The target is the toxin RelE: MDYKIKFLKNVTEKDLPSLPIKIESRVNKAIQERLTVDPVNLGEPLYHSFKGFRRLRVGDYRIMYCADTTKHEVTIVTIGHRDTIYEKALKVLKNHVFQ

The starting nanobody, numbered sequentially along its chain: EVQLVESGGGLVQPGGSLRLSCAASGRSFWLLTLAWYRQAPGKGRELVAGINGFGNTKYADSVKGRFTISRDNAKNTLYLQMNSLRPEDTAVYYCAADYELTTSLDGFEESDFDYWGQGTLVTVSS

Predicted complex (target, then binder):
């Protein structure tokens, strides 16, 4: 059963437009082919401040997301370079209320 | 943010054809779920056709076999080919988009779409 992929506004308005074109292509492919199919097993769980979130690697970039296995929904929280992704994620989670 | 601009509307006789285009600005067009809606004078907006990011399509019963929705991800453009037009097809046609990726055809409710064009008028009259 396929997962519906939703995006926080920061992802569609900021993170995706800021990616290098080659990385954007690979990120889009990873979302379409991997996160729609098996977001729980294909991504790595995160811990501590990011408990309940998962990470998918695309080269030097990371897709941070959460998966609701009951609703079959994935929410993309942020996308960024491995060196900056966790600082970005803290800002997003600080300014956002999850349901 | 996505901006949508429709074109191709006009006056056409019954039995005629028109092709509508919707140009989308912004990045990651292939992640969009897209649709055409229409609104006749004095009526609510109704789905005409939708197409998801995987290319799967859905049509209103009233247009099946006559209209074809398609998308060109290289040109960031959504199309509606309208053949065998009837007077009841007269309406303002709207392009709609939402960042939602799914293989399901369950997600074409009007409230699901965050981005809308200004509309293009199609008049089918003899």
């Amino acid at each position: 059963m396929d997962y519906k992929i939703k995006f926080l506004k920061n992802v569609t308005e900021k993170d995706l437009p800021s990616l290098p074109i080659k990385i954007e292509s690979r990120v889009n492919k990873a979302i379409q082919e991997r996160l729609t199919v098996d977001p729980v097993n294909l991504g790595e769980p995160l811990y501590h401040s990011f408990k309940g979130f998962r990470r998918l690697r695309v080269g030097d970039y990371r897709i941070m997301y959460c998966a609701d296995t009951t609703k079959h929904e994935v929410t993309i929280v942020t996308i960024g370079h491995r060196d900056t992704i966790y600082e970005k994620a803290l800002k997003v989670l600080k300014n956002h209320v999850f349901q | 943010e996505v901006q949508l601009v429709e074109s191709g509307g006009g006056l056409v006789q019954p039995g005629g054809s028109l092709r509508l285009s919707c140009a989308a600005s912004g990045r990651s067009f292939w992640l969009l779920t897209l649709a055409w809606y229409r609104q006749a004078p004095g009526k609510g907006r109704e789905l005409v056709a939708g197409i998801n990011g995987f290319g799967n399509t859905k049509y209103a019963d009233s247009v099946k076999g006559r209209f074809t929705i398609s998308r060109d991800n290289a040109k960031n453009t959504l199309y509606l080919q309208m053949n065998s037009l009837r007077p009841e097809d007269t309406a303002v046609y709207y392009c709609a988009a939402d960042y939602e990726l799914t293989t399901s055809l369950d997600g074409f409710e009007e409230s699901d779409f965050d981005y809308w064009g200004q509309g293009t008028l199609v008049t089918v009259s003899s």

All structures and binding effects described here are computed predictions, not experimental measurements.

The first mutant changes R to M at position 27, in the binder's CDR1 loop. The arginine forms a salt bridge with RelE's E24 and hydrogen bonds to the backbone of P17 and L19. The mutant scores below the starting design, which remains the current lead. Its pose is uncertain, but methionine probably suffers from lacking both arginine's charge and its hydrogen bond donors.

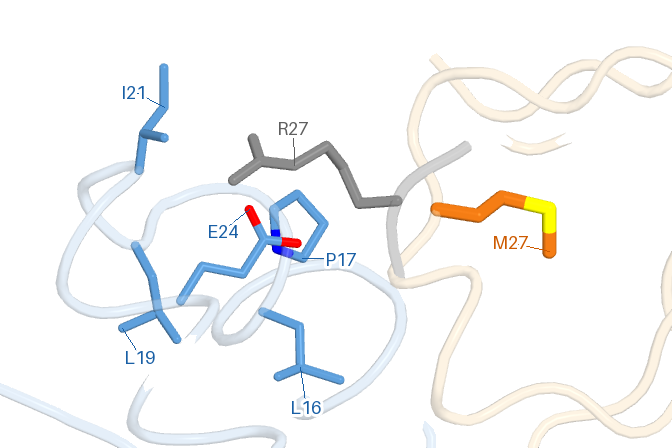
R to M at position 27, with the old side chain gray, the new one orange, and target residues including P17, L19 and E24 blue. Here and below, any dashes link polar atoms that lie close in one sampled model; the discussion ignores those that don't recur across predictions.

Changing R to S at position 27 puts the same contacts in play. The calculation disfavors it and gives no reliable pose. Serine is polar, but it is uncharged and likely too short to span the site.

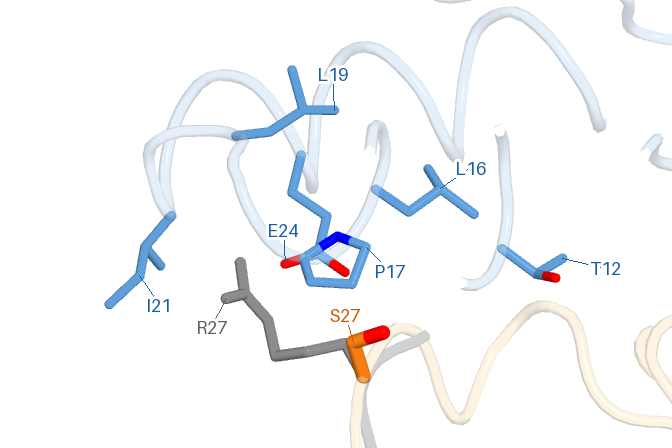
R to S at position 27, with target P17, L19 and E24.

Next comes W to H at position 30, where the CDR1 tryptophan rests against target N28. This is computed to be favorable and becomes the current lead. Histidine only grazes target Q32, so the contacts do not explain the gain, though a smaller polar residue may suit these amide neighbors.

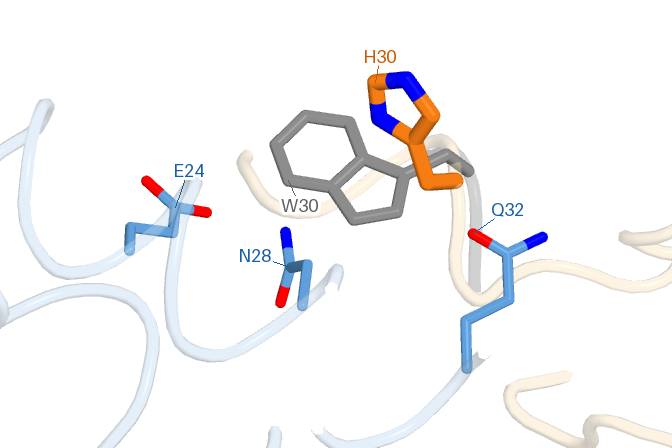
W to H at position 30, with target E24, N28 and Q32.

In CDR3, E to D at position 100 shortens a side chain that lies against target K4 and forms a salt bridge with it. The modelled interaction gets much weaker, and the pose is unresolved. Since the charge is unchanged, reach or shape probably matters here.

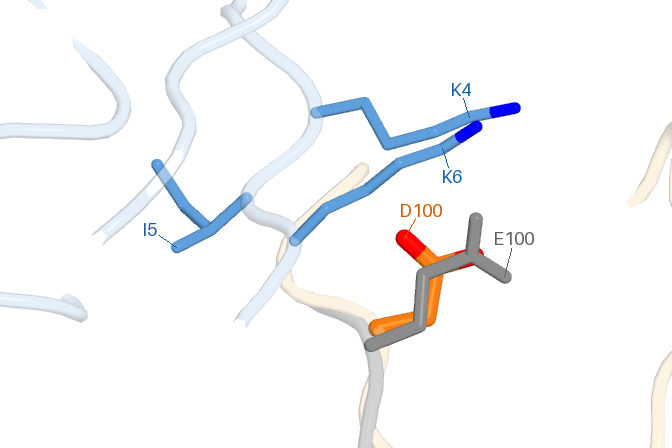
E to D at position 100, overlaid on the earlier pose, with target K4, I5 and K6.

Another mutant changes S to N at position 28. This CDR1 serine hydrogen bonds to target E24 and N28, and its backbone also bonds to E24. The mutant scores below the current lead. It cannot be placed reliably, but asparagine may be too large for that compact network.

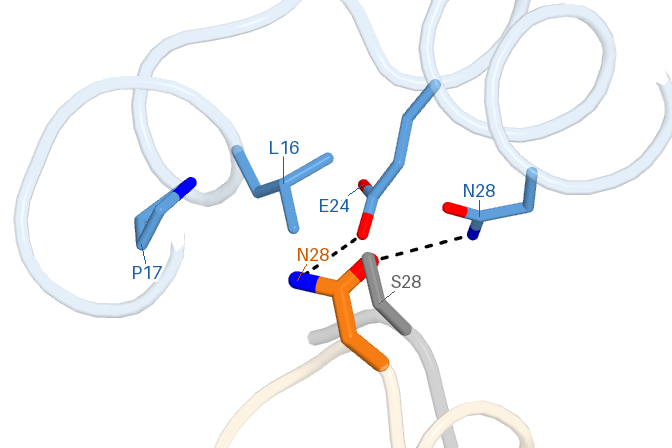
S to N at position 28, with target E24 and N28.

With S to M at position 28, the same hydrogen-bonding serine gives way to a flexible, nonpolar chain. The change is disfavored. Methionine touches target L16 and E24 without the hydrogen bonds, and binder R27 and L31 lose contacts, suggesting that extra bulk unsettles the loop.

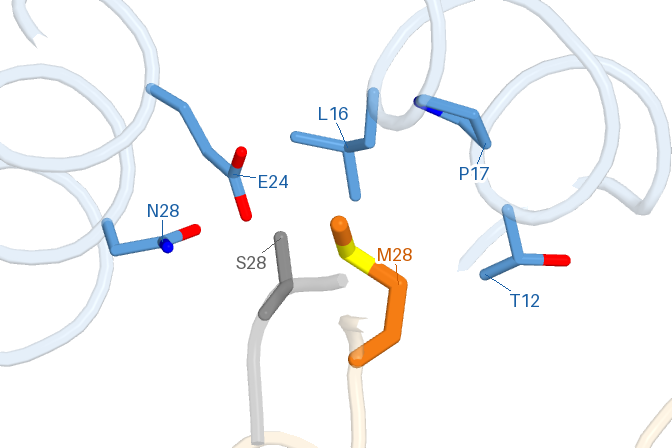
S to M at position 28, with target L16, E24 and N28.

Changing T to S at position 103 removes a methyl group from a CDR3 residue that sits against target D2. The calculation favors this mutant, making it the current lead. Serine hydrogen bonds to D2, perhaps more easily without the methyl, although threonine also made such a bond in the starting design.

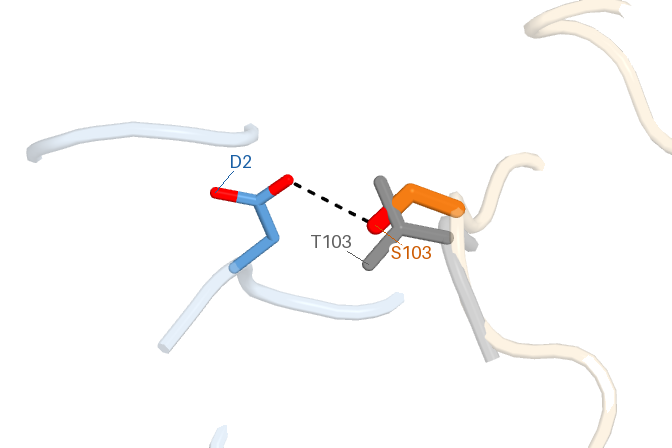
T to S at position 103, with target D2.

In CDR2, F to L at position 54 replaces a ring that lies against target Q32 and T36. The mutant scores far below the current lead. Leucine just brushes Q32, and binder L101 also loses touch with T36. The broad ring probably covers this helix surface in a way leucine cannot.

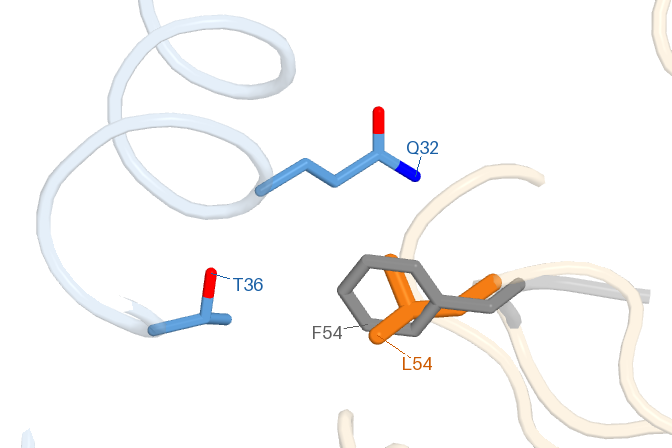
F to L at position 54, with target Q32 and T36.

Next is E to V at position 100, replacing the glutamate paired with target K4. The modelled interaction gets stronger, and valine joins the current lead. It still contacts K4, although the salt bridge is gone and binder Y99 loses contact with target F7. Nonpolar contact with the lysine's stem may be what counts, something valine and glutamate offer more readily than aspartate.

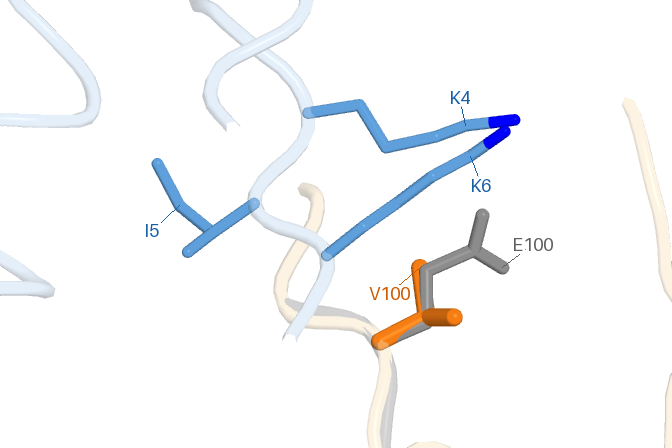
E to V at position 100, with target K4, I5 and K6.

One mutant combines H to S at position 30, L to S at position 31, L to I at position 101 and S to Y at position 103. On the target, the histidine grazes Q32, the first leucine touches F7 and N28, and the serine bonds to D2. Binder L101 shares a backbone hydrogen bond with target I5 and nestles among I5, I31, Q32 and T36. The combination is strongly disfavored and has no dependable pose. Lost hydrophobic fit is plausible, but no single change can be blamed.

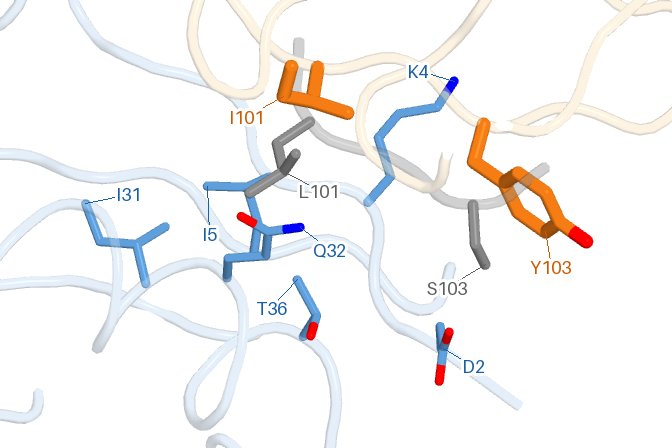
L to I at position 101 and S to Y at position 103, overlaid on the earlier pose, with target D2, I5, I31 and Q32.

Changing S to H at position 28 puts a ring where serine bonds to target E24 and N28. This is computed to be highly unfavorable. Histidine bonds to target N28 and the L16 backbone, but the E24 bonds vanish and binder R27 and L31 each lose contact with a partner. Like the other replacements here, it seems too large.

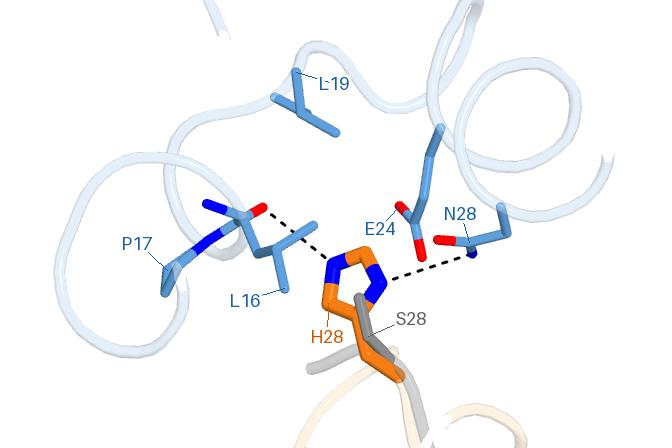
S to H at position 28, with target L16, E24 and N28.

Now consider L to S at position 101, the leucine seated among target I5, I31, Q32 and T36. The modelled interaction gets far weaker, with no trustworthy pose. Serine could in principle keep the backbone bond to I5, so the missing hydrophobic side chain is the likelier cause.

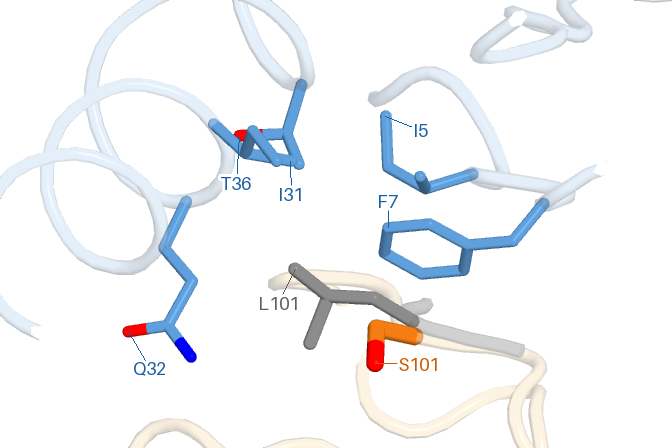
L to S at position 101, with target I5, I31, Q32 and T36.

The change L to W at position 31 enlarges the CDR1 residue touching target F7 and N28. It scores below the current lead. Tryptophan keeps those partners, reaches target L16, V27 and I31, and hydrogen bonds to E24. However, binder R27 loses packing and S28 loses its backbone bond to E24, so the new contacts apparently cost more than they return.

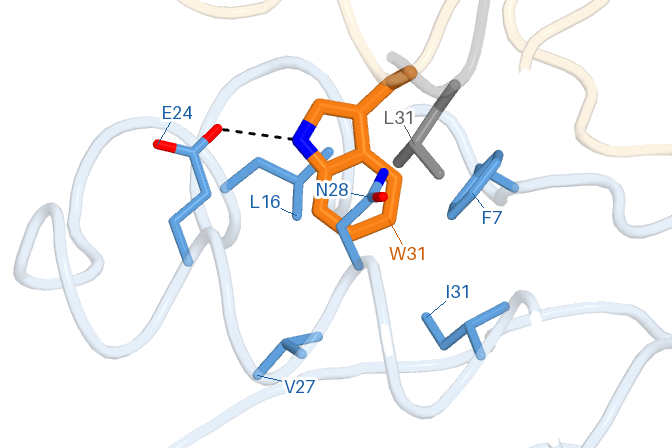
L to W at position 31, with target F7, L16, E24 and N28.

Further along CDR3, E to P at position 110 alters a residue with no lasting target contact. The mutant scores about level with the current lead and is not kept. Proline makes no steady contact either, which probably explains the indifference.

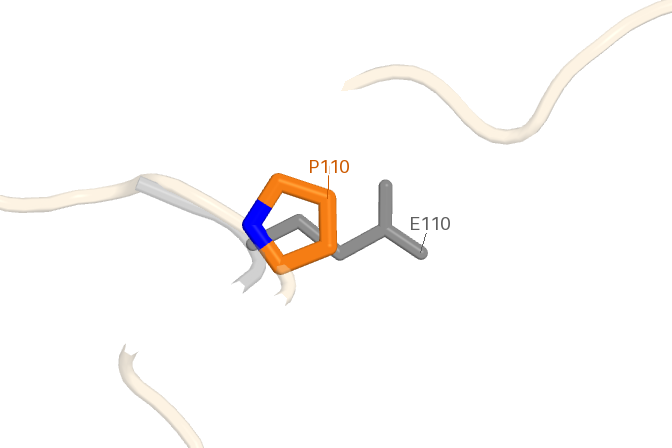
E to P at position 110, with no target residue close enough to draw.

Another combination brings H to D at position 30, G to S at position 55, D to V at position 98 and Y to F at position 99. The histidine skims target Q32, the tyrosine leans on target T12, and the other two have no stable contacts. The calculation favors the set, and all four enter the current lead. Binder D30 hydrogen bonds to target N28 and, through its backbone, to Q32. F99 keeps the T12 contact, while S55 and V98 remain unengaged. Binder L31 and S103 also gain packing against target Q32 and D2, respectively. The new bonds may help, but no change is tested alone.

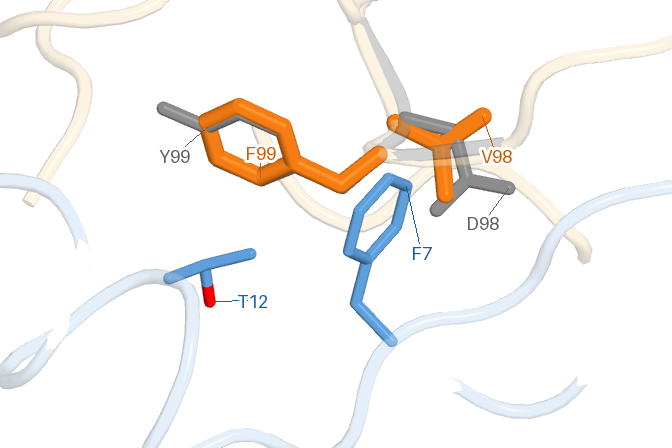
Y to F at position 99 and D to V at position 98, with target F7 and T12.

Changing F to L at position 99 removes the ring beside target T12. The mutant is strongly disfavored. Leucine touches both T12 and target F7, so the contacts offer no clear explanation. The ring's shape may matter to the fit or to the loop itself.

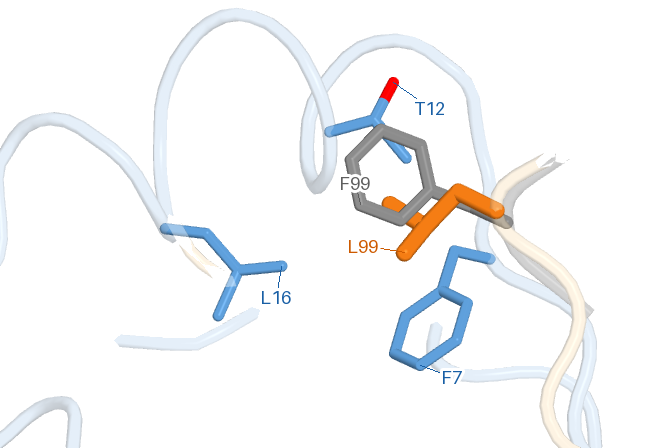
F to L at position 99, with target F7, T12 and L16.

The next mutant carries R to G at position 27, S to R at position 28, L to K at position 31 and F to V at position 54. The first two original residues hold target E24 and its surroundings, while the others cover target F7, N28, Q32 and T36. It scores far below the current lead, and its placement is uncertain. Removing several anchors together is the likely reason, though their effects cannot be separated.

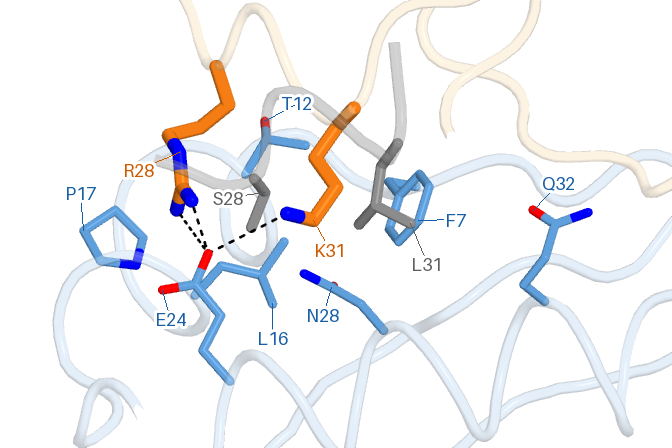
L to K at position 31 and S to R at position 28, with target F7, E24, N28 and Q32.

With S to D at position 103, an acid replaces the serine resting against target D2. The modelled interaction is essentially unchanged, and serine stays. Aspartate keeps the contact despite bringing two negative charges together, perhaps because water screens them.

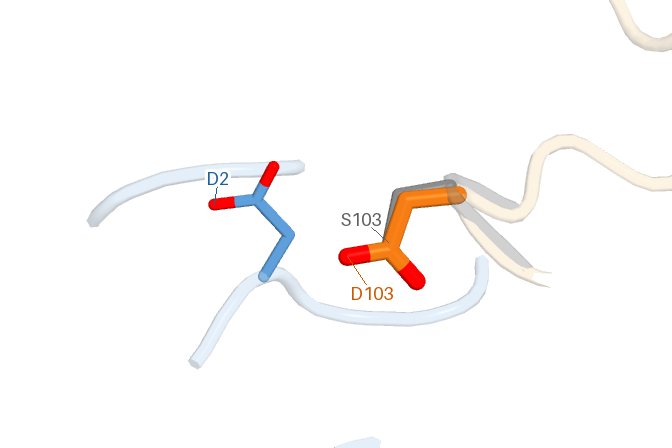
S to D at position 103, with target D2.

The best design overall carries D30, S55, V98, F99, V100 and S103. It scores far above the start and has a confidently predicted interface.

Its sequence is: EVQLVESGGGLVQPGGSLRLSCAASGRSFDLLTLAWYRQAPGKGRELVAGINGFSNTKYADSVKGRFTISRDNAKNTLYLQMNSLRPEDTAVYYCAAVFVLTSSLDGFEESDFDYWGQGTLVTVSS

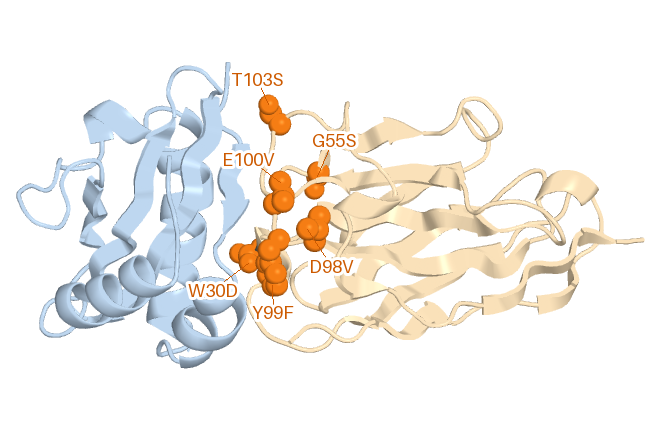
The final complex, with RelE pale blue, the nanobody pale orange, and side chains that differ from the start as orange spheres.

Against RelE, the predictions favor a binder with a long, positive arginine at position 27 and a small serine at 28, both engaging target E24. They favor leucine at 31 beside target F7, leucine at 101 with its backbone paired to target I5, and aromatic rings at 54 and 99 against the target's helices. Position 100 suits nonpolar valine beside target K4 and needs no salt bridge, while 30 and 103 do well with modest polar side chains. The changes to avoid, according to the calculation, are added bulk at 28 or 31, loss of the arginine, leucine in place of either ring, aspartate at 100 and a small polar residue at 101.